User: The target is large ribosomal subunit protein uL16 from Pseudomonadota.

Target sequence: MLQPTRLKYRKQQKGRNTGIATRGNKVSFGEFGLKAVGRGRLTARQIEAARRAMTRHIKRGGRIWIRVFPDKPITEKPIQVRMGGGKGNVEYYIAEIKPGKVLYEMDGVPEELAREAFELAAAKLPIPTTFVVRQVGQ

Starting nanobody, numbered sequentially along the chain: QVQLQESGGGLVQAGGSLRLSCVASGRTSTNTIDVWFRQAPGKERKFVAAILSGSTKYAESVKGRFTISRDNAKNTVHLQMNSLKPEDTAVYYCHSEDLLRDKNYWGKGTQVTVSS

Structure prediction before any mutation:
């Protein structure tokens, strides 16, 4: 793991991304889900790209839930504090993902179409994933 | 060139409401994450609320009182602020990351003052 040595990373709390997801690890809203097998960071760009890929594939045939939110701002280098403006040095936003986290859910489409849509979404994501089916009622 | 402009700030009594707007001018997309920050005098800028594709996130201090929303047709992000408290007094800034072009934009800020 490339370790940052900069003391100016204090705007983000870099916690260790360890353990297994204990929340949001089951399909709860739809019939099908895309679950993380790997550990990593998803950027806002990646999360939206995956959503768009699925939406394009299913067109208007179903519903999609996004189970992750990229709420951690990342700064890549220190910048001078701007007087009075308070403007940020945010470069992008991420979500930290543990194995077992459900990333997306879907219903209103046949299972095979959901699998295809999730494959397109997985191609946009930097971690391995797997297809899952809601245990209750399936 | 994209520019963000906040509006809707002002002076309000504790318990009151304000609705902030952040209008993006120029060519923009709906492929964005939009965030409100606030900065009280002499303090660091703090996260308030964010929206991405209909999903939202709030700072704990505003949860239940503030609502972020986006009107894609008007390229406008709103922050509805209810039950305002004196500690909500700050300059409020909107920030937008264009996820397609990998560009970041900031507004100039709008002052919100909540009197006791």

Every structure and binding effect described here is a computational prediction, not a measurement.

The binder's N104, in CDR3, hydrogen-bonds to the backbone of target E91. What does N104M do to the interaction?

Expert: It is predicted to loosen it greatly, so the starting design remains the running best. Methionine's side chain cannot replace the amide's hydrogen bond, but with no reliable pose, it is unclear whether that loss or the methionine itself is responsible.

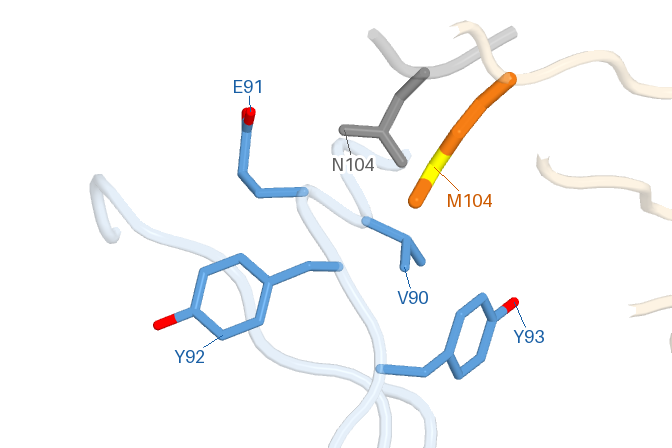
N104M is shown near target V90, E91, Y92 and Y93, with the old side chain gray, the new one orange and target residues blue. The close-ups each come from a single predicted structure, whose polar contacts are dashed; a bond that most other predictions lack is treated as absent in the text.

User: The binder's V35 in CDR1 rests against target Y93, and its L100 in CDR3 grazes target R45. True or false: V35T with L100K makes a weaker binder.

Expert: True, it is predicted to be far weaker, and both changes are dropped. No dependable pose emerges. Threonine brings a hydroxyl to a hydrophobic contact, and lysine brings positive charge near an arginine, so either could contribute.

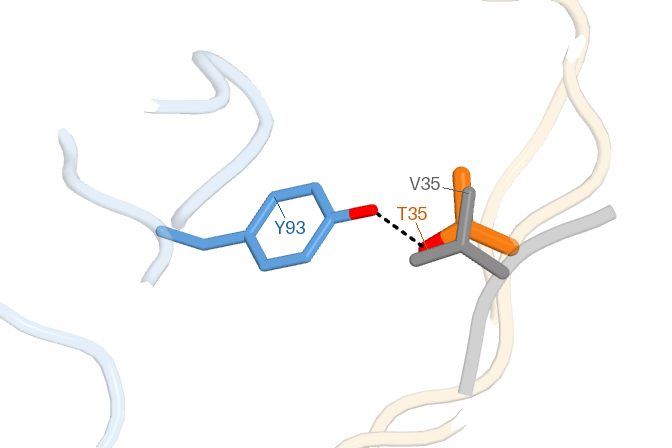
V35T is shown with target Y93.

User: The binder's H95 in CDR3 touches target V90 and Y93 and hydrogen-bonds to that tyrosine. Imagine a design differing only by H95W. How does its affinity compare?

Expert: Its predicted affinity is much lower, so histidine stays. The complex cannot be modelled with confidence. Histidine probably suits this spot by combining a compact ring with a well-placed polar atom, an arrangement the larger indole would struggle to copy.

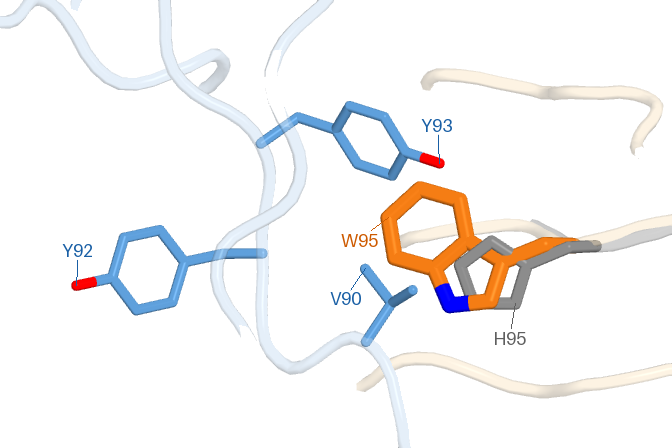
H95W is shown with target V90, Y92 and Y93.

User: The binder's I33 in CDR1 contacts target A44, F69 and Y93, while its S55 in CDR2 lies against F69. Does I33V with S55L impair binding?

Expert: Yes, predicted binding is impaired, and neither is kept. The pose is uncertain. Valine may leave a gap in the hydrophobic cluster, or leucine may crowd target F69; this design cannot separate the two.

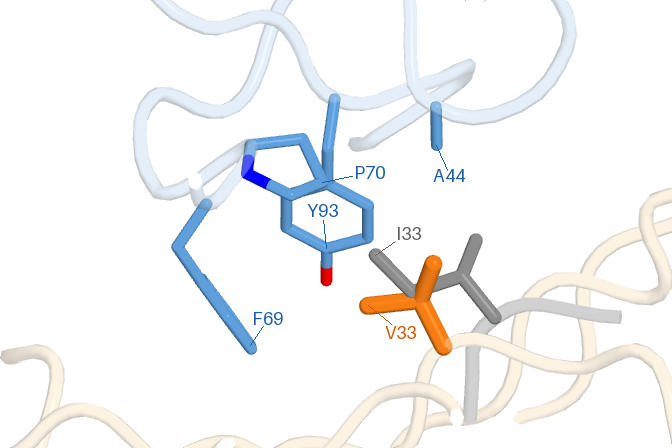
I33V is shown with target A44, F69, P70 and Y93.

User: The binder's A50 in CDR2 also meets target F69, and its L100 brushes target R45. Could A50P with L100Y boost binding?

Expert: No, the pair is expected to reduce it and is discarded. There is no trustworthy pose to inspect. Proline removes a backbone NH and could distort the strand leading into CDR2, though the tyrosine may matter too.

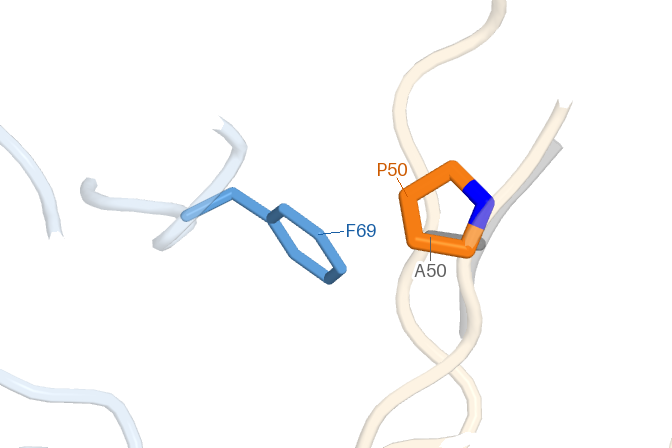
A50P is shown with target F69.

User: The binder's L52 in CDR2 sits against target F69 and P70. What does L52M do to the interaction?

Expert: It tightens the modelled interaction, and this design becomes the running best. M52 keeps both contacts and also reaches A44 and I47 on a target helix. Elsewhere, binder I33 loses touch with target A44, and the binder's own Y93 meets target K87. Methionine's longer, flexible chain probably fills the hydrophobic space between helix and loop better than branched leucine.

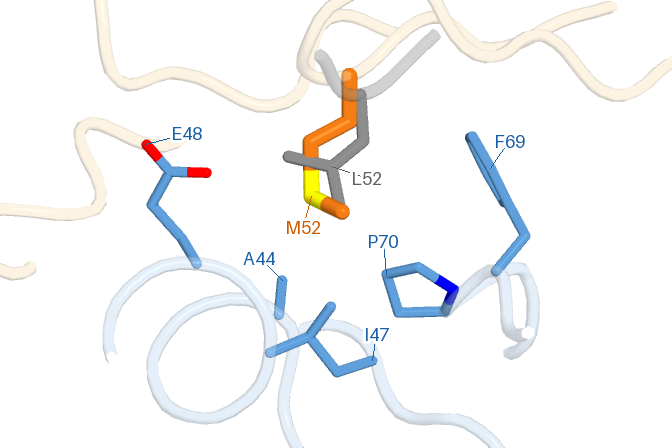
L52M is shown with target A44, I47, E48, F69 and P70.

User: The binder's S53 in CDR2 hydrogen-bonds to target E48, and its D102 in CDR3 forms a salt bridge with target R45. True or false: S53N with D102N weakens binding.

Expert: False, predicted binding is stronger, and both join L52M in the running best. N53 keeps the bond to target E48 and touches R51, while N102 stays against target R45 without the salt bridge. Binder M52 gains contact with target E48, and binder Y93 leaves target K87. The amide at 53 may suit its mixed acidic and basic neighbors, but neither change can be credited alone.

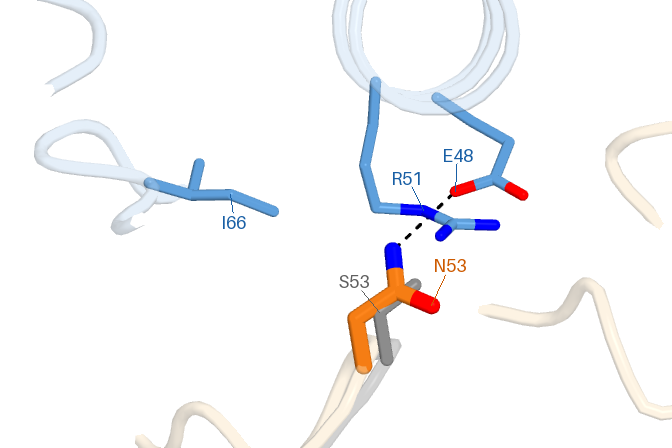
S53N is shown with target E48, R51 and I66.

User: The binder's V35 still touches target Y93, and its L100 now lies against target R52. Imagine the running best with V35L and L100Q. How does affinity compare?

Expert: It is computed to be much lower, so both are left out. No convincing pose is found. Leucine may be too large beside the target's tyrosine, or glutamine may pack less well along the arginine's hydrocarbon stem.

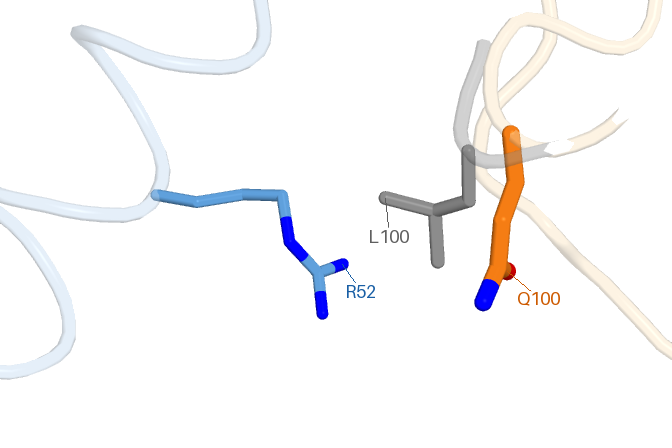
L100Q is shown with target R52.

User: The binder's S55 contacts target F69. Its L99 in CDR3 nestles against target A44, R45 and E48, with a backbone hydrogen bond to R45. Does S55G with L99F impair binding?

Expert: Yes, the prediction is weaker binding, and the running best stands. G55 hardly reaches target F69, and F99 keeps leucine's three neighbors but loses the backbone bond. Binder I33 and E97 each gain a contact, but binder N31 loses its bond to target E48, and M52 leaves target I47 and E48. The ring may push the binder off the helix, although glycine could share the blame.

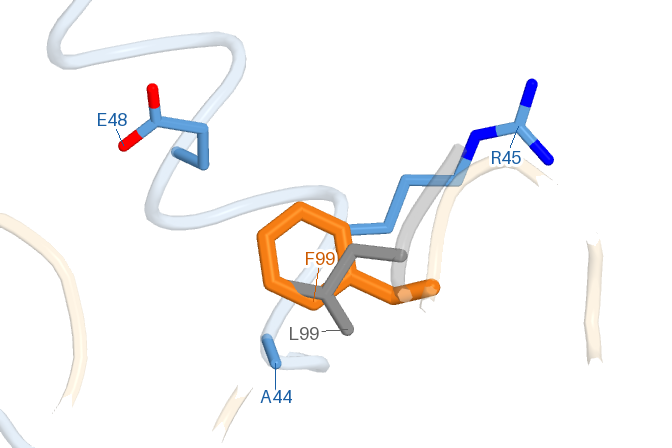
L99F is shown with target A44, R45 and E48, with the old binder laid onto the new pose.

User: The binder's N53 hydrogen-bonds to target E48 and touches R51. Could N53Y boost binding?

Expert: No, it is expected to reduce binding sharply, so asparagine stays. Y53 still bonds to target E48, but binder M52 loses target A44, I47 and E48. Framework contacts gained with target P73 and G85 do not appear to compensate. The bulky ring probably keeps the neighboring methionine from seating against the helix.

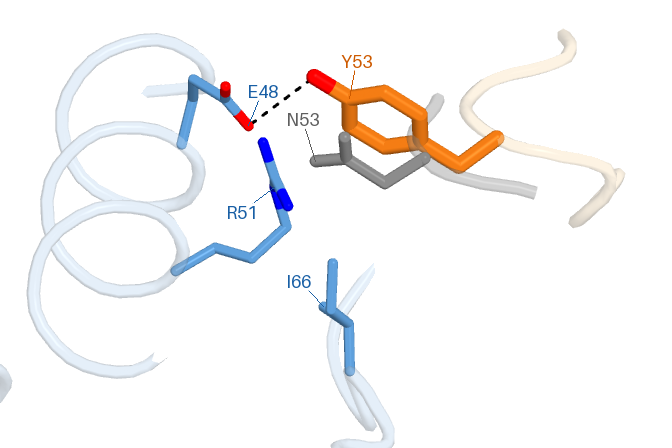
N53Y is shown with target E48, R51 and I66.

User: Return to the binder's L99, against target A44, R45 and E48 and backbone-bonded to R45. What does L99Y alone do to the interaction?

Expert: It greatly loosens the predicted interaction and is not kept. The binder adopts a different pose, with Y99 against target R67 and backbone-bonded to target K101. This suggests that the original site accommodates tyrosine poorly, though the new contacts say little about why.

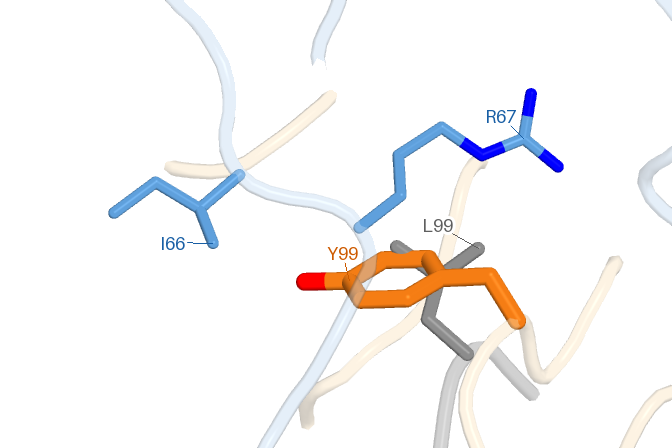
L99Y is shown with target I66 and R67, with the old binder laid onto the new pose.

User: The binder's N31 in CDR1 hydrogen-bonds to target E48. True or false: N31S makes a weaker binder.

Expert: False, it is predicted to bind more strongly, and N31S joins the running best. S31 keeps the hydrogen bond and also nestles against target E48. The shorter side chain probably allows a closer approach while still offering the carboxylate a donor.

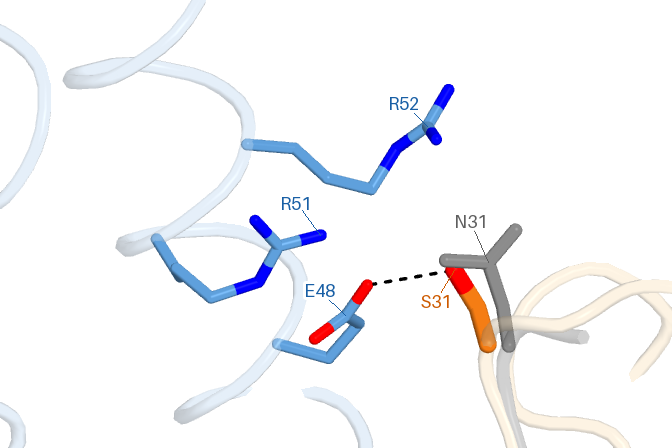
N31S is shown with target E48, R51 and R52.

User: With S31 in place, the binder's L99 still touches target A44, R45 and E48. Imagine L99Y on this running best. How does affinity compare?

Expert: Predicted affinity is again much lower, and leucine stays. This time Y99 keeps the same three neighbors, but binder S31 and M52 both lose target E48. Binder I33 gains target P70, and binder E97 gains target Y93. As in the design with F99, a ring here seems to cost CDR1 and CDR2 their hold on the helix.

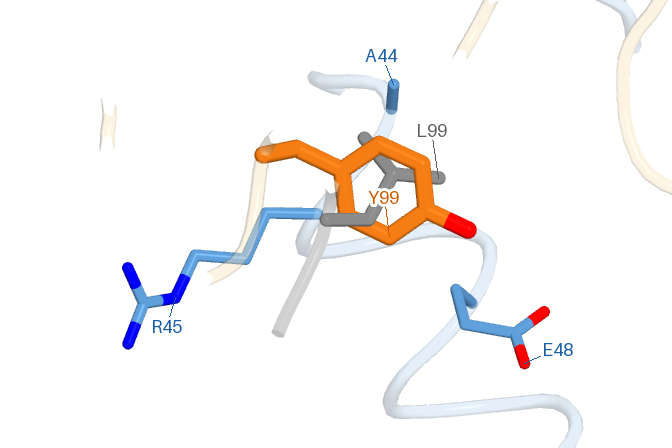
L99Y is shown with target A44, R45 and E48.

User: The binder's N104 touches target E91 and bonds to its backbone. Does N104F impair binding?

Expert: No, predicted binding is about level, and N104 is retained. F104 lies against target E91 and Y92 without the hydrogen bond, while binder E97 loses target Y92 and binder W106 loses target V90. Aromatic packing may offset those losses. The bond therefore seems dispensable here, and these contacts do not explain methionine's poor showing in the starting design.

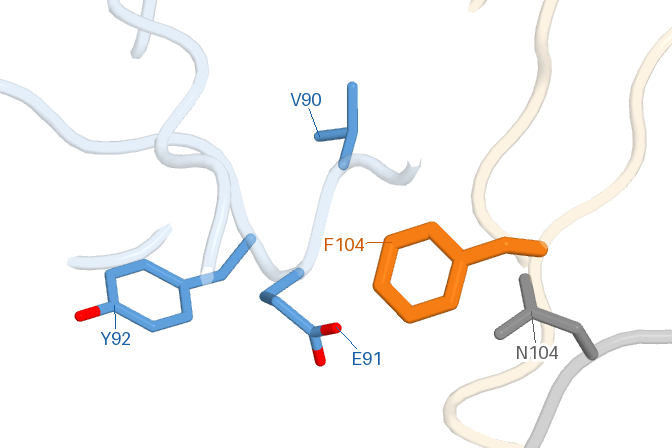
N104F is shown with target V90, E91 and Y92.

User: The binder's V35 remains against target Y93. Could V35Y on its own boost binding?

Expert: No, it is expected to reduce binding greatly, so valine stays. The modelling settles on no reliable pose. There is probably too little room for a second aromatic ring where the target's tyrosine meets the binder.

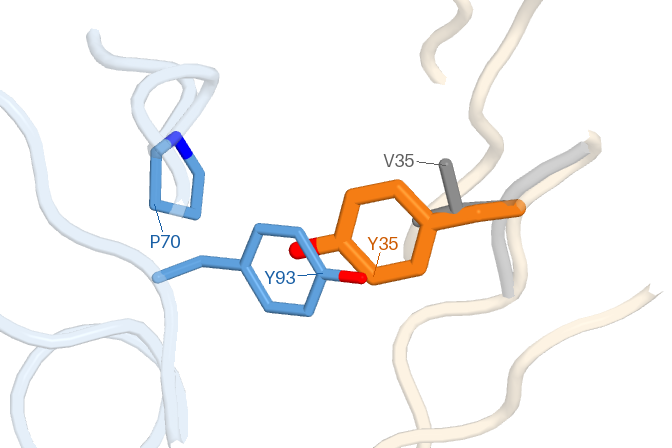
V35Y is shown with target P70 and Y93, with the variant laid onto the earlier design's pose.

User: The binder's N102 rests against target R45. What does N102G do to the interaction?

Expert: Nothing notable; the predicted interaction holds, and the running best keeps N102. Glycine only skims target R45, while the backbone of binder L100 gains a hydrogen bond to that arginine. The side chain at 102 may contribute little, or the new bond may make up for it.

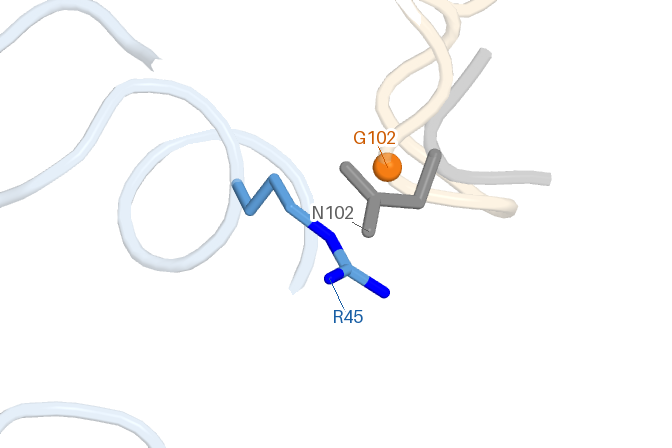
N102G is shown with target R45.

User: The binder's I51 in CDR2 makes only glancing contact with target F69. True or false: I51L weakens binding.

Expert: False, predicted binding barely shifts, and the change is not carried forward. L51 is just as marginal to target F69. Exchanging similar hydrophobic residues probably matters little when neither really engages the target.

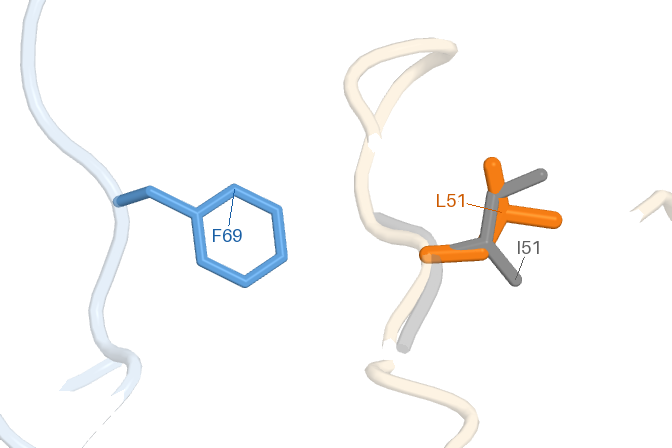
I51L is shown with target F69.

User: The binder's E97 in CDR3 lies against target Y92. Imagine the running best with only E97K. How does affinity compare?

Expert: Predicted affinity is higher, and this design becomes the running best. K97 keeps target Y92, adds contact with R45 and hydrogen-bonds to the backbone of E91. Lysine can donate a bond to a backbone carbonyl, which charged glutamate cannot. That bond and the longer reach may outweigh any repulsion from the nearby arginine.

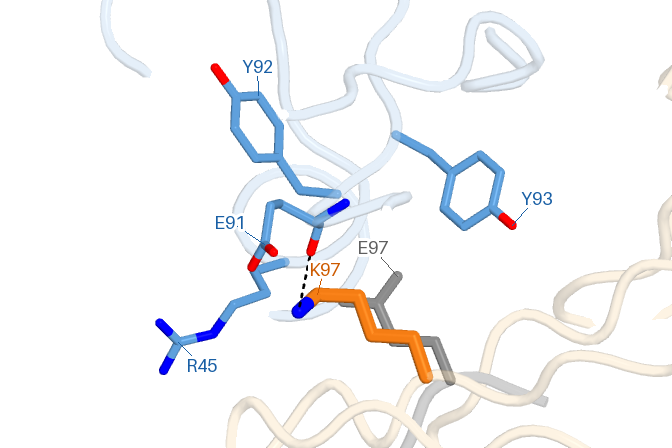
E97K is shown with target R45, E91, Y92 and Y93.

User: Which design is best overall, and what does this target want from a binder?

Expert: The best carries N31S, L52M, S53N, E97K and D102N. It is predicted to bind far better than the start, with a confidently modelled interface.

Final sequence: QVQLQESGGGLVQAGGSLRLSCVASGRTSTSTIDVWFRQAPGKERKFVAAIMNGSTKYAESVKGRFTISRDNAKNTVHLQMNSLKPEDTAVYYCHSKDLLRNKNYWGKGTQVTVSS

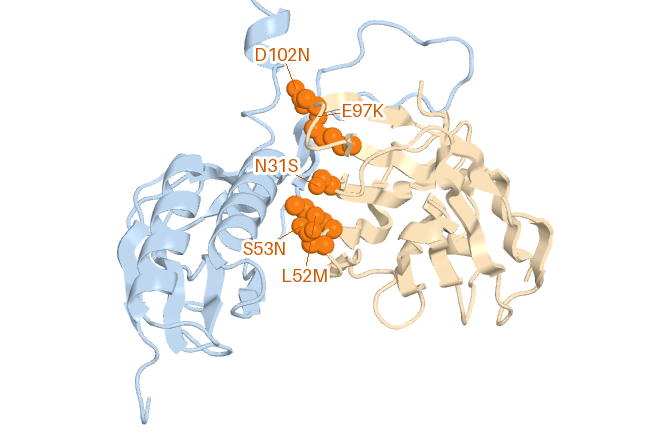
The whole final complex is shown with the target pale blue, the binder pale orange and side chains that differ from the start as orange spheres.

The predictions favor a close hydrophobic fit around target F69 and Y93, supplied by binder I33, V35, F37 and A50, with H95 adding a hydrogen bond to the tyrosine. Flexible M52 links the target's F69 loop to helix residues A44 and I47.

Along that helix, they favor compact hydrogen-bond donors at binder positions 31 and 53 facing target E48, and leucine at 99 against target A44, R45 and E48. Lysine at binder 97 suits the backbone of target E91, while framework W106 meets target G88 and V90. Binder positions 51 and 102 tolerate the changes tried, and a salt bridge to target R45 appears unnecessary.

Above all, the predictions argue against extra bulk at the closely fitted binder positions: tyrosine at 35, 53 or 99, and tryptophan at 95. Methionine at 104 is also disfavored, although phenylalanine is tolerated there.